Mutating a helical minibinder against a DUF192 domain-containing protein

The target is a DUF192 domain-containing protein: MNPMSIVEIKNLSRPLHQPLQVAYCKDFGCKLRGLTFRRALAMDEGLLMDNLRESKLDSAIHMMGVFFDLGIIWLGEDLKVIDRQFARRWLSILSPSRPARYILEVHPDRLGEFEIGHEISY

The starting binder is: RREEIRRQIEEARENAERLREGYREEIERIGGDEGNRIEQLMVYVHYRVKFEVNQERLAELEAELE

All structures and changes in binding described here are computed, and none has been checked by experiment.

Round 1 makes the binder mutations Ile38Val and Asn54Lys, both in helix 2. Ile38 grazes target Phe37, and Asn54 rests against target Leu57. With both in the sequence, affinity is predicted to be lower, so the starting design stays. The variant cannot be placed reliably on the target. A long, charged lysine may suit that leucine poorly, but the shorter side chain at 38 could also be responsible.

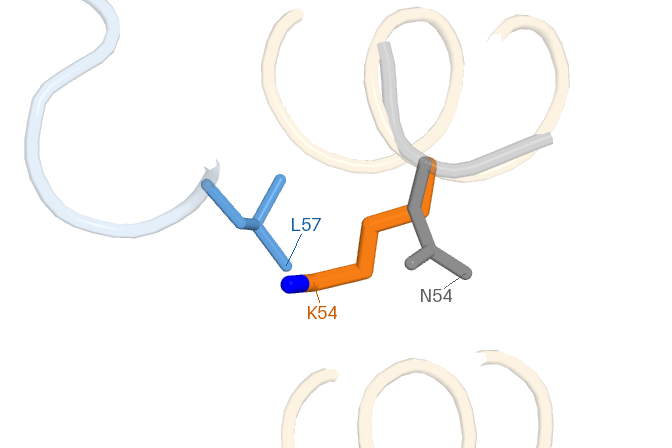
Asn54Lys beside target Leu57, overlaid on the earlier pose, with the old side chain gray, the new one orange and the target blue. Dashes in these pictures mark polar contacts in a single prediction; the text follows the consensus of the predictions, so the two can differ.

Round 2 pairs Glu26His in helix 1 with Val43Leu in helix 2. Glu26 lies against target Phe28, while Val43 only just reaches target Leu32. Judged against the starting design, the pair confers improved predicted binding, and both are kept. His26 still meets target Phe28, and Leu43 now contacts both Phe28 and Leu32, although binder Leu19 eases away from target Leu57. The longer leucine probably fills out this hydrophobic patch, and removing a charge beside the ring may help too.

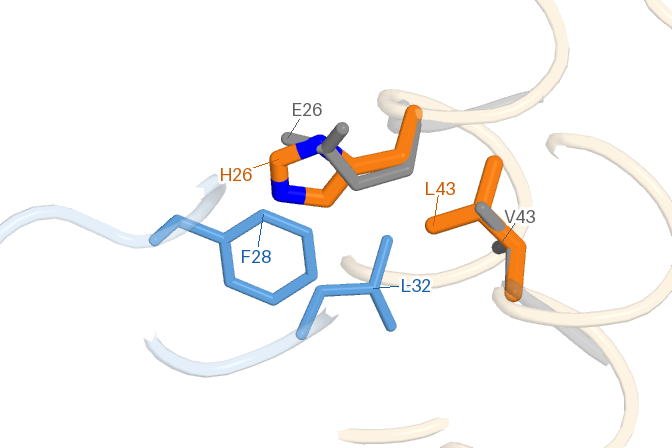
Val43Leu and Glu26His with target Phe28 and Leu32.

Round 3 combines Arg18Lys, Ile38Val and Leu43Phe. Arg18, in helix 1, forms a salt bridge with target Asp58 while sitting near the like charge of target Arg53. Ile38 contacts target Phe37, and Leu43 contacts target Phe28 and Leu32. The computed consequence for complex formation is a large loss, and all three are dropped. No dependable bound structure emerges. Lysine may bridge less well than arginine, valine may fall short, or phenylalanine may crowd its patch.

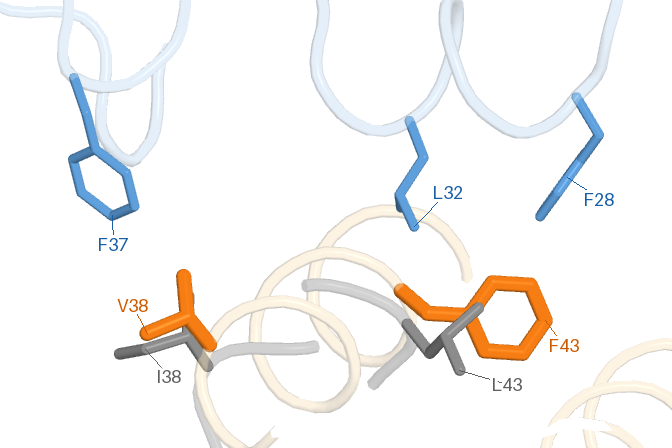
Leu43Phe and Ile38Val with target Phe28, Leu32 and Phe37.

Round 4 tries Leu19His and Ile38Leu. Leu19, in helix 1, brushes target Leu57, and Ile38 sits against target Phe37. Under these mutations, predicted affinity moves sharply downward, and neither is kept. The binder's position becomes uncertain. Histidine puts a polar ring in a hydrophobic spot and leucine shifts the branch point at 38, so either could disturb the packing.

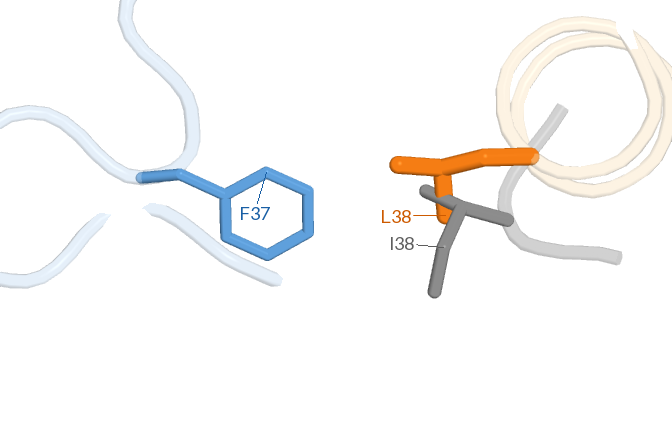
Ile38Leu beside target Phe37, overlaid on the earlier pose.

Round 5 places Asn15Phe and Arg18Phe on helix 1. Asn15 touches target Leu57, and Arg18 pairs with target Asp58. The verdict is greatly reduced binding in the prediction, leaving the best design so far unchanged. There is no trustworthy complex to inspect, but phenylalanine cannot form the salt bridge, and two bulky rings a turn apart may be hard to accommodate.

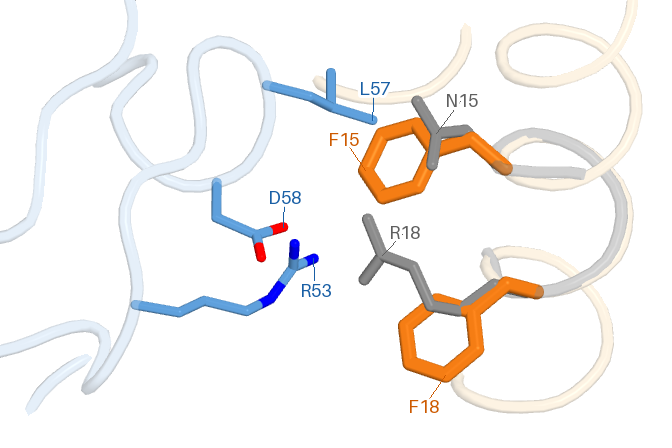
Asn15Phe and Arg18Phe with target Arg53, Leu57 and Asp58, overlaid on the earlier pose.

Round 6 introduces Glu14Ala, Glu21Arg and Val49Ala. The two glutamates of helix 1 make no lasting contact with the target, while Val49, in helix 2, meets target His62 and Ile93. Once these are in the sequence, affinity is expected to be higher, and all three carry forward. Ala49 keeps the same partners and the other two remain out of contact, so the contacts do not explain the gain. A smaller residue at 49 might seat the helix better, or the new residues might stabilize the helices themselves.

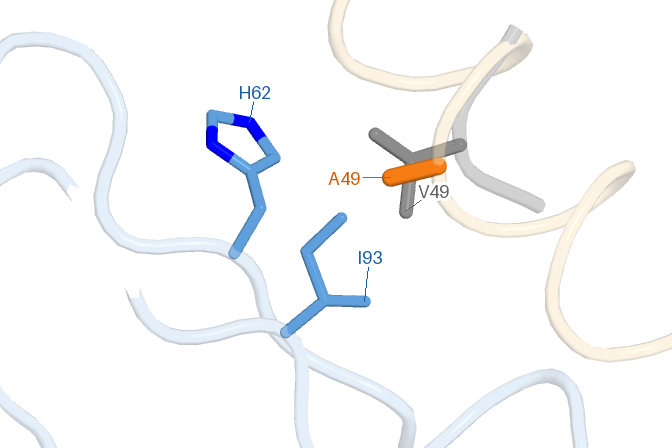
Val49Ala with target His62 and Ile93.

Round 7 makes His46Phe and Phe51Trp in helix 2. His46 leans on target Leu32, and Phe51 has no regular partner on the target. Compared with the best design so far, the pair confers essentially no change in modelled binding and is not adopted. Phe46 reaches target Phe28 as well as Leu32, while Trp51 stays off the interface. An added contact evidently need not bring a predicted gain.

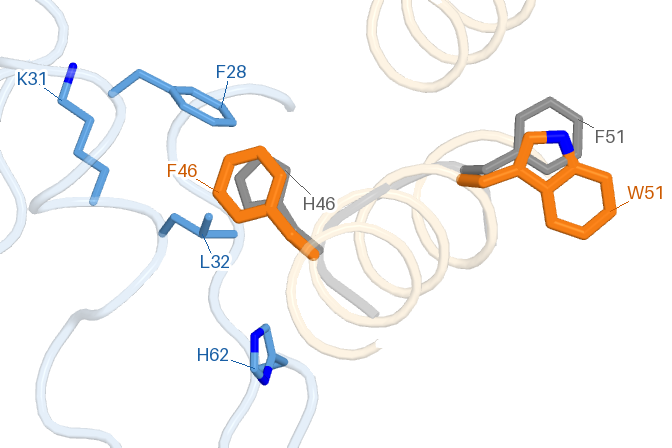
His46Phe and Phe51Trp with target Phe28, Lys31, Leu32 and His62.

Round 8 tests Arg18Thr and Leu19Pro. Arg18 holds the salt bridge to target Asp58, and Leu19 lies against target Leu57. The predicted effect on the complex is a large loss, and both are discarded. The binder finds no convincing placement. Threonine cannot supply the charge, and proline lacks the backbone hydrogen bond donor that a helix relies on, so both the bridge and helix 1 probably suffer.

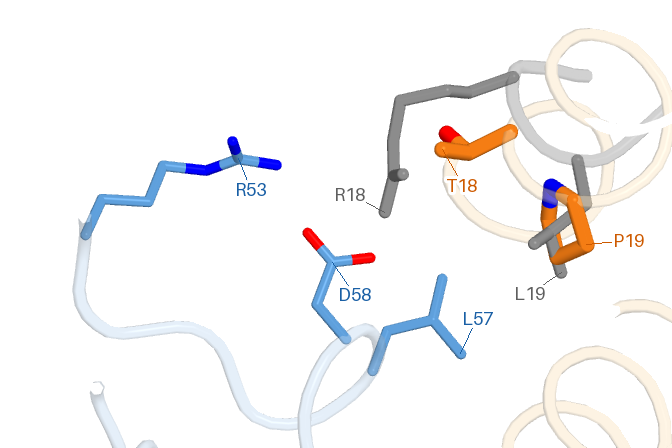
Arg18Thr and Leu19Pro with target Arg53, Leu57 and Asp58.

Round 9 brings Asn15Asp and Glu52Ile. Asn15 contacts target Leu57, and Glu52, in helix 2, skims target Ile93. Under this pair, computed affinity moves upward, and both are retained. Each new residue touches what the old one did, while binder Val53 gains contact with target Ala60. Isoleucine may be a better neighbour than a carboxylate for target Ile93, and Asp15 may offset the positive charge around binder Arg18 and target Arg53. Their contributions cannot be separated.

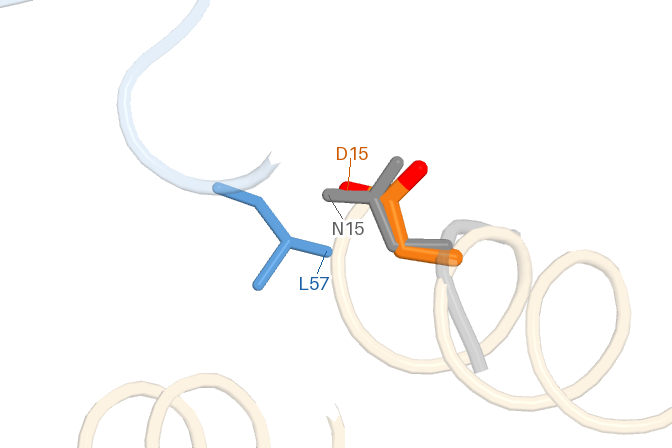
Asn15Asp beside target Leu57.

Round 10 makes Met42Arg and Leu43Tyr in helix 2. Met42 lies across target Leu32 and Arg33, and Leu43 across target Phe28 and Leu32. The predicted verdict is much weaker binding, so neither is kept. Yet Arg42 retains its partners, reaches target Phe37 and hydrogen bonds to target Thr36, while Tyr43 keeps the leucine's contacts. The contacts alone do not account for the loss. Partly burying a positive charge beside target Arg33, or a hydroxyl in a hydrophobic patch, may cost more than the new interactions repay.

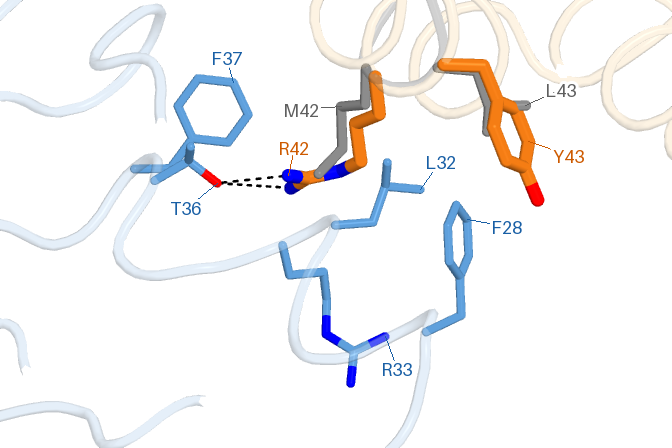
Met42Arg and Leu43Tyr with target Phe28, Leu32, Arg33, Thr36 and Phe37.

Round 11 combines Glu3Ala, His46Phe and Glu64Ala. The glutamates lie near the binder's ends without steady target contact, and His46 now touches target Phe28 and Leu32. With these in place, affinity is predicted to be about the same, and the set is left behind. Phe46 has the histidine's partners, the alanines have none, and binder Val53 loses target Ala60. The patch appears to accept either ring at 46.

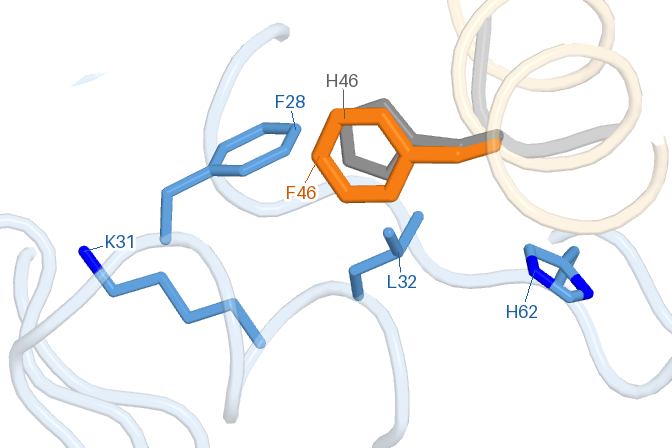
His46Phe with target Phe28, Lys31, Leu32 and His62.

Round 12 tries Gln40Arg, His46Phe and Ala49Ser, all in helix 2. Gln40 is off the interface, His46 meets target Phe28 and Leu32, and Ala49 meets target His62 and Ile93. Judged against the best design so far, they confer no real change in predicted binding, and none carries forward. All three positions behave as before. Serine is close to alanine in size, which may be why position 49 seems to tolerate it.

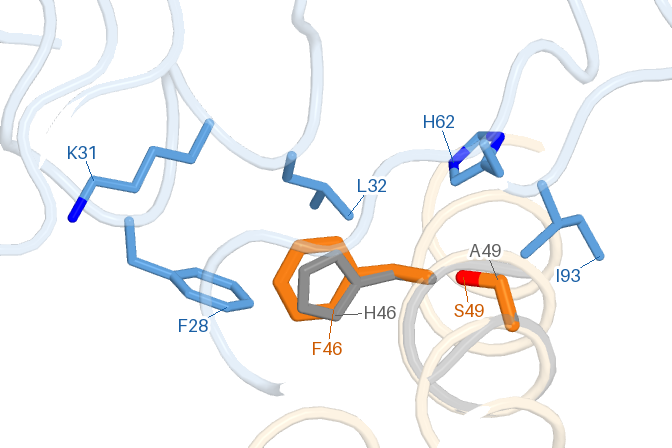
His46Phe and Ala49Ser with target Phe28, Lys31, Leu32, His62 and Ile93.

Round 13 pairs His46Phe with Arg57Met. His46 rests on target Phe28 and Leu32, and binder Arg57, farther along helix 2, makes only glancing contact with target Leu57. The computed consequence for complex formation is a gain, and both are kept. Phe46 retains its partners, Met57 settles against target Lys56, and binder Val53 picks up target Ser95. Methionine can lie along a lysine's carbon chain without the repulsion an arginine would bring. Since the earlier variants containing His46Phe were neutral, Met57 is the likelier cause, though it is not tested alone.

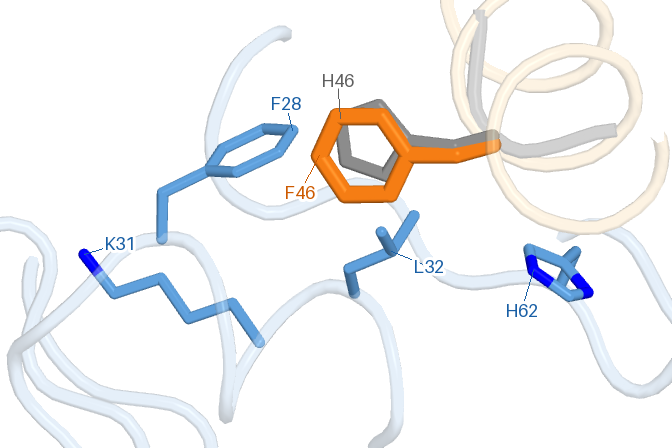
His46Phe among target Phe28, Lys31, Leu32 and His62.

Round 14 introduces Arg1Asn, Val45Ile and Phe51Trp. Only Val45, in helix 2, consistently touches the target, at His62 and Met64. Under these mutations, modelled affinity moves upward, and all three are retained. Ile45 meets the same residues, Asn1 and Trp51 remain out of contact, and binder Val53 gives up target Ser95. Isoleucine's extra carbon may fill the space more snugly, although indirect effects of the other two cannot be excluded.

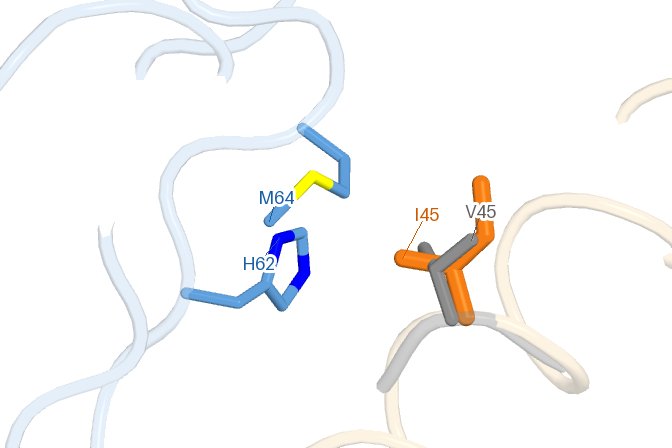
Val45Ile with target His62 and Met64.

Round 15 makes Met42Phe and Tyr47Val in helix 2. Met42 contacts target Leu32 and Arg33, and Tyr47 lies against target Phe28. The verdict is a steep fall in predicted binding, and both are rejected. No bound arrangement can be assigned with confidence. A rigid ring may not fit where flexible methionine does, and valine may be too short to reach target Phe28.

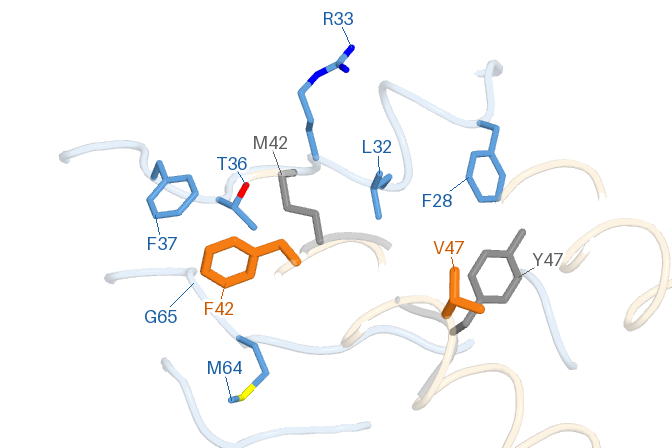
Met42Phe and Tyr47Val with target residues including Phe28, Leu32, Arg33, Phe37 and Met64.

Round 16 tests Leu43Tyr and Tyr47His. Both original residues touch target Phe28, and Leu43 also touches target Leu32. Once the pair is in the sequence, affinity is expected to be far lower, and neither is kept. Tyr43 holds target Phe28 but loses Leu32, and His47 has no stable target contact, although binder Lys50 now leans on target Leu57. The likely cause is poorer hydrophobic coverage of target Phe28 and Leu32.

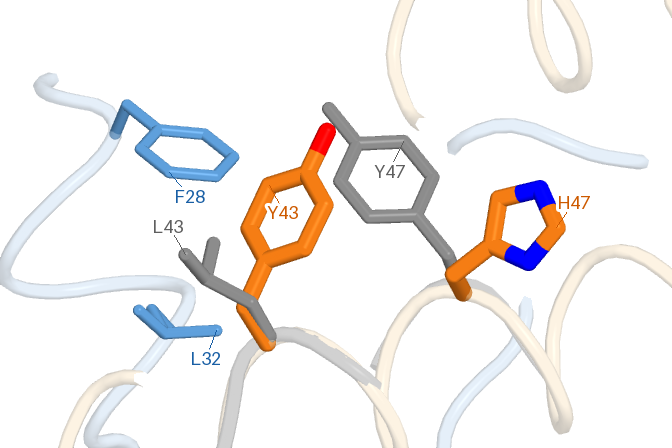
Leu43Tyr and Tyr47His with target Phe28 and Leu32.

The best design overall comes from round 14 and is predicted to bind far better than the start. It carries Arg1Asn, Glu14Ala, Asn15Asp, Glu21Arg, Glu26His, Val43Leu, Val45Ile, His46Phe, Val49Ala, Phe51Trp, Glu52Ile and Arg57Met.

Its sequence is: NREEIRRQIEEARADAERLRRGYREHIERIGGDEGNRIEQLMLYIFYRAKWIVNQEMLAELEAELE

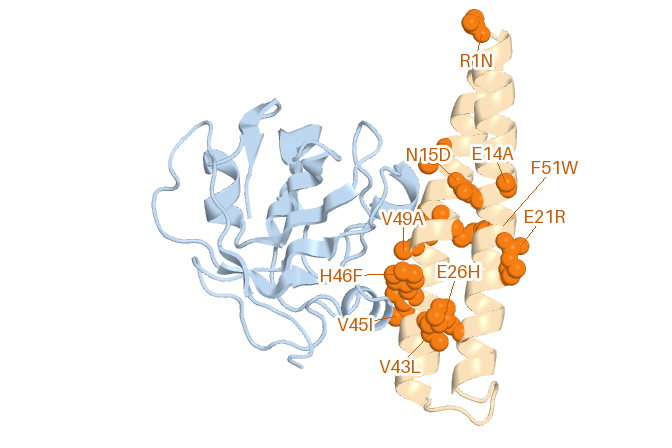
The whole final complex, with the target pale blue, the binder pale orange and the side chains that differ from the start as orange spheres.

Against this target, the predictions favor well-fitted hydrophobic side chains along binder helix 2. The target's Phe28 and Leu32 patch is covered by the binder's flexible Met42, aliphatic Leu43 and aromatic Tyr47, with phenylalanine or histidine at 46 and His26 joining from helix 1. Around target His62, the favored binder residues are isoleucine at 45, toward target Met64, and something small at 49, toward target Ile93.

Around target Leu57, the favored design mixes packing with polar anchors. Binder Asp15, Leu19, Val53 and Asn54 surround that leucine, and uncharged Met57 lies against target Lys56. Binder Arg18 forms the salt bridge to target Asp58, and binder Lys50, which is never mutated, hydrogen bonds to the backbone of target Leu57, Asp58 and Ala60.

The predictions disfavor binders that replace Arg18, Leu19, Ile38 or Tyr47, or that carry arginine or phenylalanine at 42, an aromatic ring at 43, phenylalanine at 15 or lysine at 54. Each of these comes with other mutations, so the warnings are firmest where losses recur, as at 18, 38 and 43.